Antibody variants against a DUF1398 domain-containing protein

A helical tyrosine, offering both an aromatic ring and a hydroxyl group, marks the site addressed here on a DUF1398 domain-containing protein from Bacteroidota. The site also includes small side chains, glutamines and arginines, spread over helices, strands and loops. The binder is an antibody Fv. All structures and binding changes described here are computed predictions, and none has been measured.

Target sequence: MSTEEVIKQAYATARNYPDLAQKLVEAGIQSYTVEVSSSTILYRLANGKTLLHAREIEPRAIATVFDETDTIQAIRANQQGKTDYPQFMEGIAQAGVRFYDAILTGTNKRVIYVGIGGHYDETIPIA

Starting design: VH: QVQLVQSGAEVKKPGASVKVSCKGSGYTFTSYNIHWVRQAPGQRLEWIGEIVPSFGSAKYNQKFKGRVTLTVDISASTAYMELSSLRSEDTAVYYCARGIFGQGFDIWGQGTLVTVSS VL: DVVMTQSPLSLPVTPGEPASISCRSSQSLLDMYGVSLLNWYLQKPGQSPQLLIYGASYRASGVPDRFSGSGSGTDFTLKISRVEAEDVGVYYCMQHYYFPYTFGQGTKVEIK

Binder residues carry the prefix H: for the heavy chain or L: for the light chain, and residues without a prefix belong to the target. Numbering runs sequentially along each chain and follows no antibody scheme. Each mutant is made from, and compared with, the best design so far, initially the starting design.

In this binder, L:G34Y + L:Y97R sharply reduces predicted binding. Beforehand, the backbone of L:Gly34 in CDR-L1 hydrogen-bonds to Lys8, and L:Tyr97 in CDR-L3 rests against Pro86. The mutant cannot be placed reliably on the target, so its contacts are unknown. Crowding at the former glycine or replacement of a ring by a charge could be responsible, and neither edit is kept.

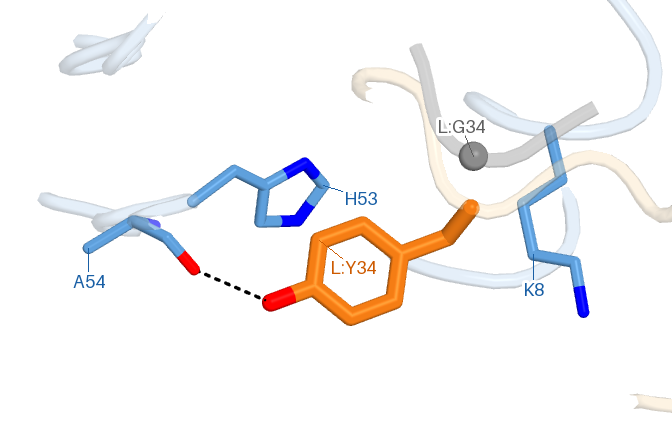
The L:G34Y site, with the old residue in gray, the new side chain in orange and target residues Lys8, His53 and Ala54 in blue. Only one of the repeated predictions is pictured each time, with dashes for its possible hydrogen bonds; the text goes by what most predictions agree on, which may be fewer bonds.

With H:Q103W + L:F99H, interaction with the target is predicted to be strongly disfavoured. H:Gln103 in CDR-H3 originally hydrogen-bonds to the Thr13 backbone, while L:Phe99 in CDR-L3 lies against Thr83 and Asp84 and bonds to the latter through its own backbone. No dependable binding geometry emerges for the mutant, and the effects of the bulky tryptophan and the more polar histidine cannot be separated.

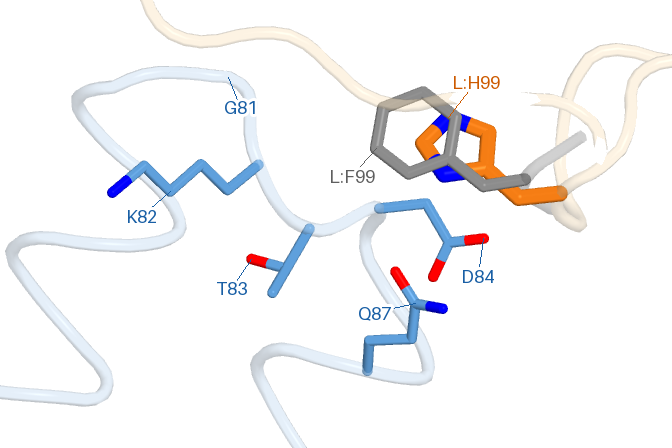
L:F99H beside the target stretch from Gly81 to Asp84, with Gln87.

In the model, L:Y58L renders the binder less sticky toward the target. The ring of L:Tyr58 in CDR-L2 covers Gln9 and Ala12, whereas leucine only grazes Ala12. Contact with Tyr85 is also lost by L:Tyr33 and gained by L:Tyr97. A shorter, branched side chain probably cannot span this helical surface, and the tyrosine stays.

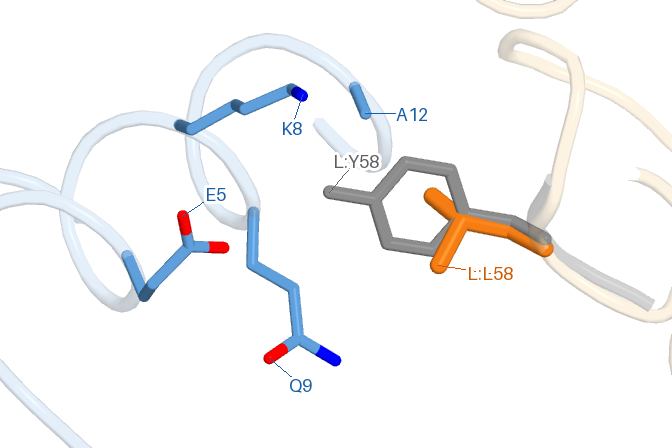
L:Y58L with target residues Glu5, Lys8, Gln9 and Ala12.

The binder bearing H:F101I is predicted to underperform the best design so far. H:Phe101 in CDR-H3 lies along Ala14, Arg15 and Asn16, with a main-chain hydrogen bond to Arg15. Isoleucine still meets Arg15 and Asn16, but the bond moves to Ala14, while H:Ile100 loses Arg15 and L:Val35 loses Ala12. The flat ring may seat the loop better than a beta-branched side chain does.

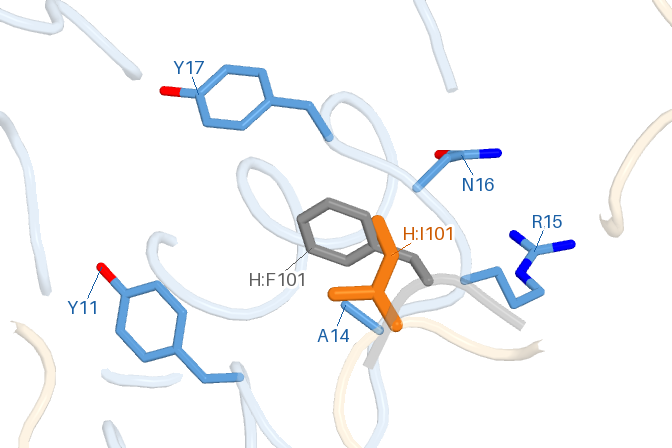
H:F101I with Ala14, Arg15, Asn16 and nearby target tyrosines.

L:F99M renders the binder far less potent in predicted binding. The contacts of L:Phe99 with Thr83 and Asp84 give way to a complex too uncertain to interpret. Because methionine is also nonpolar, this single edit suggests that hydrophobic character alone is insufficient here.

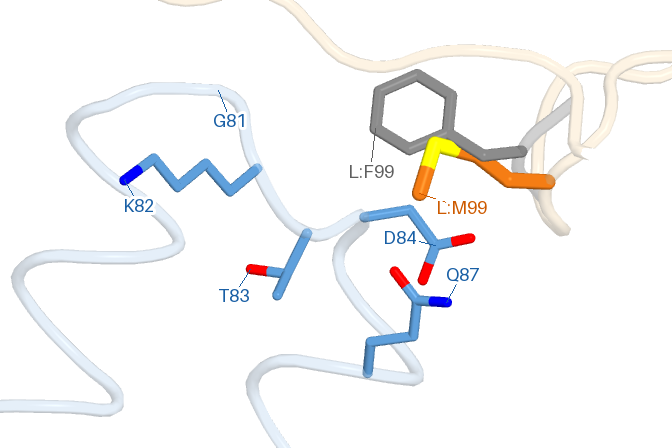
L:F99M with target residues including Lys82, Thr83 and Asp84.

Mutant L:F99L behaves in the calculation as a severely compromised binder. Again, no trustworthy arrangement replaces the original fit against Thr83 and Asp84. Taken with the methionine and histidine mutants, this suggests a need for a large, flat, nonpolar ring, although histidine appears only alongside another edit. The starting design remains the best design so far.

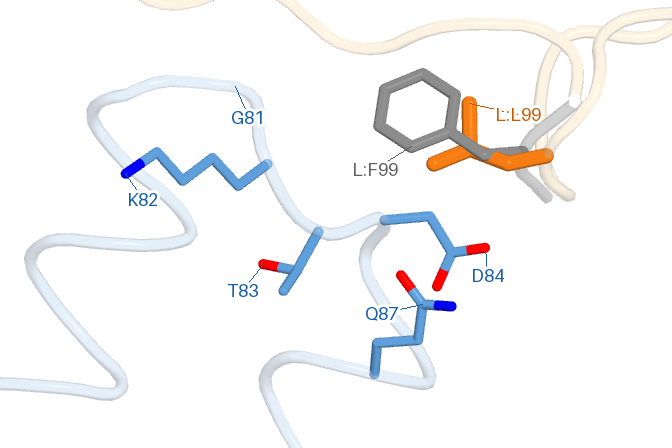
L:F99L with the target's Gly81 to Asp84 segment and Gln87.

In this binder, L:M32D boosts predicted binding. L:Met32 in CDR-L1 sits among Val34, Ser39, Ile41, Tyr85 and Met89. Aspartate gives up Val34, Ile41 and Met89, but hydrogen-bonds to Ser39 and Tyr85, forms a salt bridge with Arg55 and preserves the backbone bond to His53. Nearby, L:Tyr97 gains contact with Tyr85, while hydrogen bonds from the L:Asp31 backbone to Arg55 and from L:Tyr33 to Tyr85 disappear. A short carboxylate paired with hydroxyls and a positive charge seems to outweigh these losses, and the edit is carried forward.

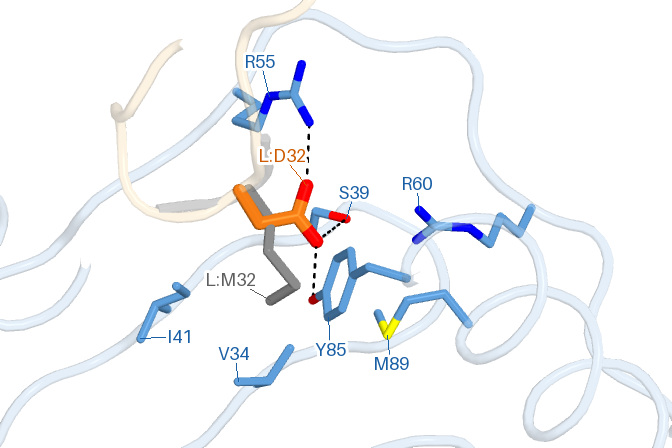
L:M32D among target residues Val34, Ser39, Ile41, Arg55, Arg60, Tyr85 and Met89.

With L:Y33F, interaction with the target is expected to be favoured. Both rings contact Tyr11, Ile41 and Tyr85, and the only contact change elsewhere is that L:Val35 leaves Lys8, so the contacts do not directly explain the gain. The L:Tyr33 hydrogen bond to Tyr85 is already absent in this background, and removing an unpartnered hydroxyl may lower the cost of burying the ring. The edit joins L:M32D in the best design so far.

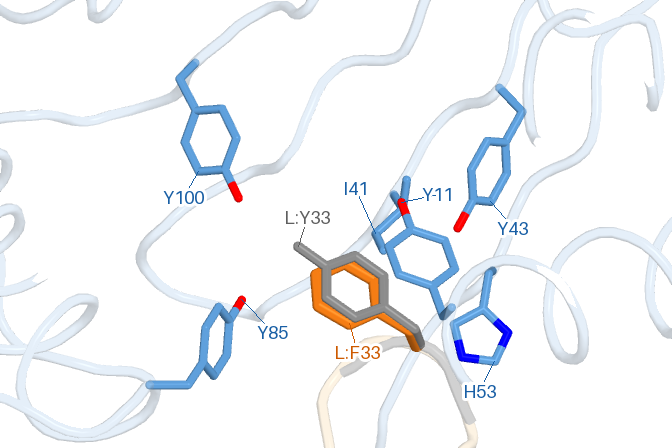
L:Y33F with target residues including Tyr11, Ile41, Tyr43 and Tyr85.

As modelled, H:F55S makes the binder less sticky toward the target. H:Phe55 in CDR-H2 leans on Gln79 and Gln80, whereas serine makes only marginal contact with Gln80. Although these glutamines are polar, they appear to be better served by a broad ring than by a small hydrogen-bonding group. The edit is dropped.

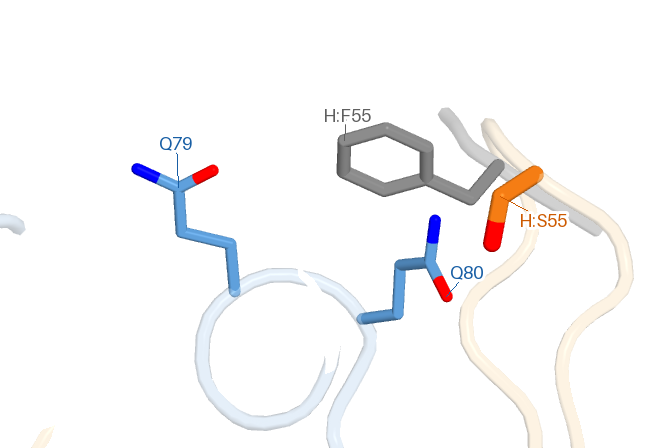
H:F55S opposite target residues Gln79 and Gln80.

The binder bearing L:Y54Q + L:Y98E falls far below the best design so far in predicted binding. Glutamine keeps the Thr13 contact of the framework residue L:Tyr54 and adds a hydrogen bond to the Ala12 backbone. Glutamate, however, loses the hold of L:Tyr98 on Pro86 and finds no stable partner. The bond from H:Gln103 to Thr13 also goes, as do the L:Asp32 hydrogen bond and L:Tyr97 contact with Tyr85. The new bond apparently cannot offset these losses, though neither edit can be blamed alone.

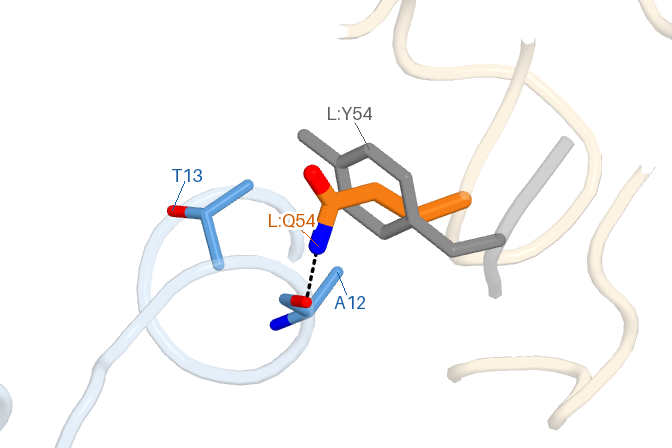
L:Y54Q next to target residues Ala12 and Thr13.

H:G102F + H:Q103W renders the binder much less potent in computed binding. H:Gly102 only brushes Ala12 at this stage, while phenylalanine reaches Tyr11. Tryptophan retains the interactions of H:Gln103 with Thr13 and adds a hydrogen bond to the Ala12 backbone. These richer contacts do not account for the result. Strain from fitting adjacent large rings into CDR-H3, one in place of a flexible glycine, is a possible cause.

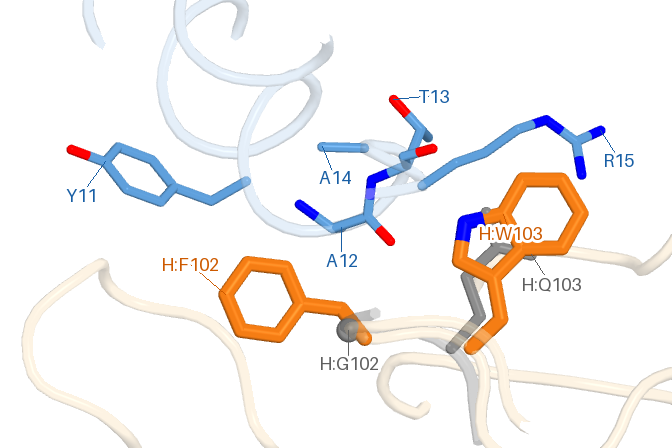
H:G102F + H:Q103W along the target segment from Tyr11 to Arg15.

Mutant L:D32Q is modelled as a heavily compromised binder. Glutamine keeps the backbone bond to His53 and still touches Tyr85, but loses the Arg55 salt bridge and the hydrogen bonds to Ser39 and Tyr85. Elsewhere, L:Val35 gains Lys8 and L:Tyr54 gains Ala12, while H:Gln103 no longer rests against Thr13. The longer, neutral amide seems unable to sustain the polar network around L:Asp32, which is retained.

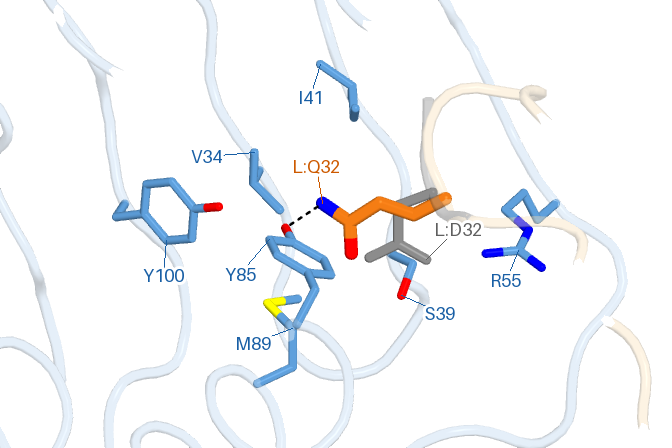
L:D32Q with target residues including Ser39, Ile41, Arg55 and Tyr85.

In this binder, L:F33T + L:Y54E greatly reduces predicted binding. Threonine holds on to Tyr11 but lacks the contacts of L:Phe33 with Ile41 and Tyr85. Glutamate merely skims Ala12 and Thr13, where L:Tyr54 lies against Thr13. L:Val35 regains Lys8, but the loss of aromatic surface probably dominates, in unknown shares between the edits.

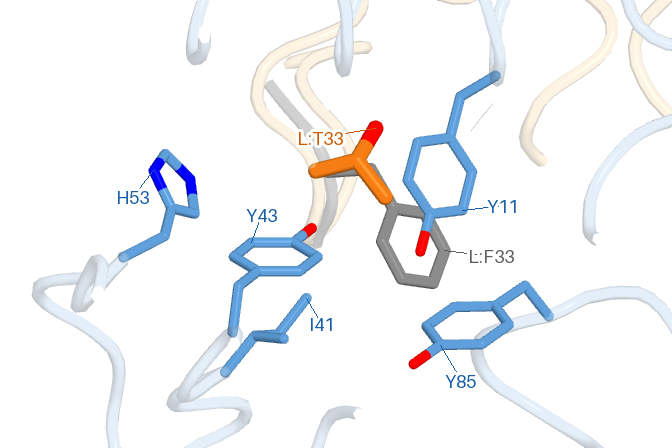
L:F33T with target residues Tyr11, Ile41, Tyr43, His53 and Tyr85.

With H:F55Y + H:I100V, interaction with the target is predicted to be favoured. H:Tyr55 covers Gln79 and Gln80 as phenylalanine does, and H:Val100 preserves the contact of isoleucine with Arg15. H:Tyr32 in CDR-H1 gains a hydrogen bond to Arg15, while H:Gln103 loses some contact with Thr13. The smaller valine may give Arg15 room to reach that partner, or the added hydroxyl may suit the polar glutamine surface. Neither edit is isolated, and both are carried forward.

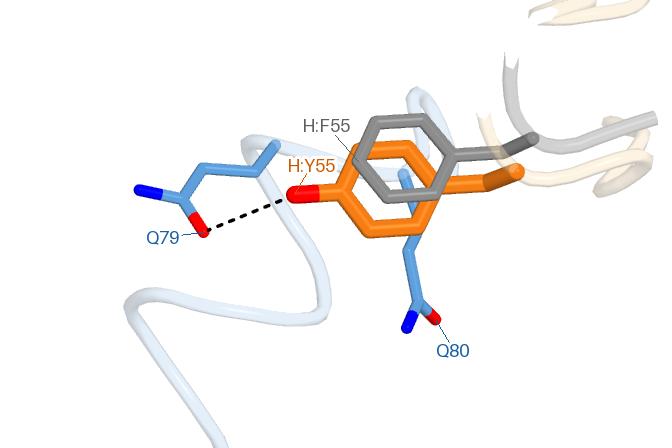
H:F55Y opposite target residues Gln79 and Gln80.

In the prediction, H:F101Y leaves the binder less sticky toward the target. H:Phe101 by now reaches Leu20 as well as Ala14, Arg15 and Asn16. Tyrosine keeps the loop contacts and makes a main-chain bond to Arg15, but loses Leu20. The bond from H:Tyr32 to Arg15 and the contact of L:Tyr58 with Thr13 also vanish. A hydroxyl may be poorly tolerated near the nonpolar Leu20, and relief of a close approach between the positively charged H:Arg98 and Arg15 seems not to compensate.

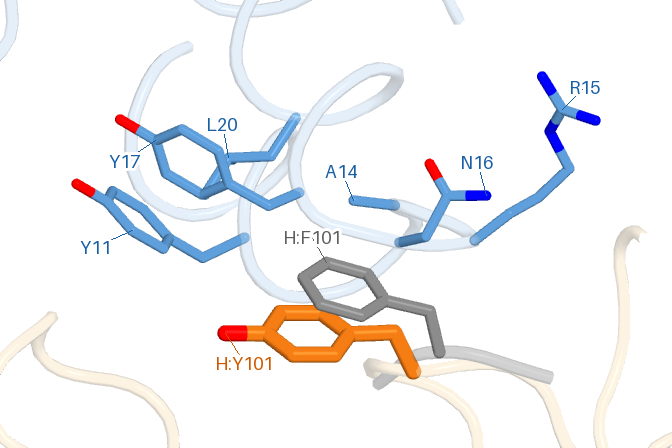
H:F101Y with target residues including Ala14, Arg15, Asn16 and Leu20.

The binder bearing H:Y55F + L:D32E is predicted to underperform the best design so far by a wide margin. The restored H:Phe55 still meets Gln79 and Gln80. L:Glu32 forms salt bridges with both Arg55 and Arg60, yet loses the hydrogen bonds to Ser39, Tyr85 and His53, and H:Tyr32 loses its bond to Arg15. The extra methylene plausibly pushes the carboxylate out of register with the hydroxyls, although the heavy-chain reversion may contribute. Neither edit is kept.

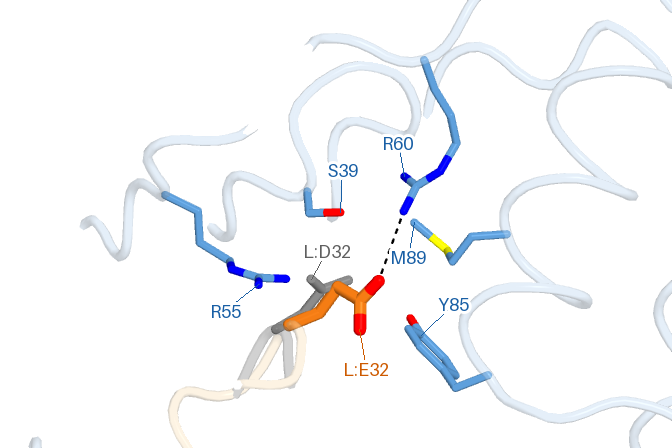
L:D32E with target residues Ser39, Arg55, Arg60, Tyr85 and Met89.

The best design overall carries H:F55Y + H:I100V + L:M32D + L:Y33F. It is predicted to bind far better than the starting design, and its interface is modelled with confidence.

Final design: VH: QVQLVQSGAEVKKPGASVKVSCKGSGYTFTSYNIHWVRQAPGQRLEWIGEIVPSYGSAKYNQKFKGRVTLTVDISASTAYMELSSLRSEDTAVYYCARGVFGQGFDIWGQGTLVTVSS VL: DVVMTQSPLSLPVTPGEPASISCRSSQSLLDDFGVSLLNWYLQKPGQSPQLLIYGASYRASGVPDRFSGSGSGTDFTLKISRVEAEDVGVYYCMQHYYFPYTFGQGTKVEIK

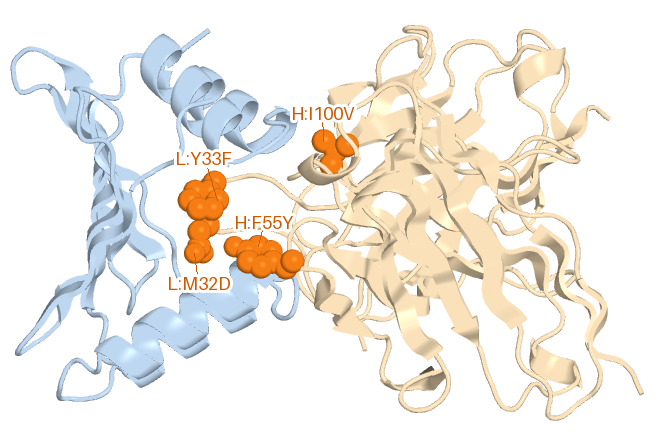
The whole final complex, with the target in pale blue, the binder in pale orange and the side chains that differ from the start as orange spheres.

Against this target, the predictions favour a precisely placed charge supported by aromatic surfaces. In CDR-L1, they favour the short acid L:Asp32, which links Ser39, Tyr85 and Arg55, beside the nonpolar ring of L:Phe33 against Tyr11, Ile41 and Tyr85. Phenylalanine is also preferred at L:99, over Thr83 and Asp84, and at H:101, along the Arg15 loop and Leu20. Rings are favoured at H:55, on Gln79 and Gln80, and at L:58, on Gln9 and Ala12, with H:Tyr55 and H:Val100 supported as a pair.

The predictions disfavour replacing these rings with aliphatic or small polar side chains, adding a hydroxyl at H:101, or exchanging L:Asp32 for a longer residue. On the weaker evidence of paired edits, they also favour keeping L:Tyr54, L:Tyr97 and L:Tyr98, and avoiding bulky rings in place of L:Gly34, H:Gly102 and H:Gln103. An added hydrogen bond or salt bridge is not in itself a sign of better predicted binding, particularly when established contacts are lost along with it.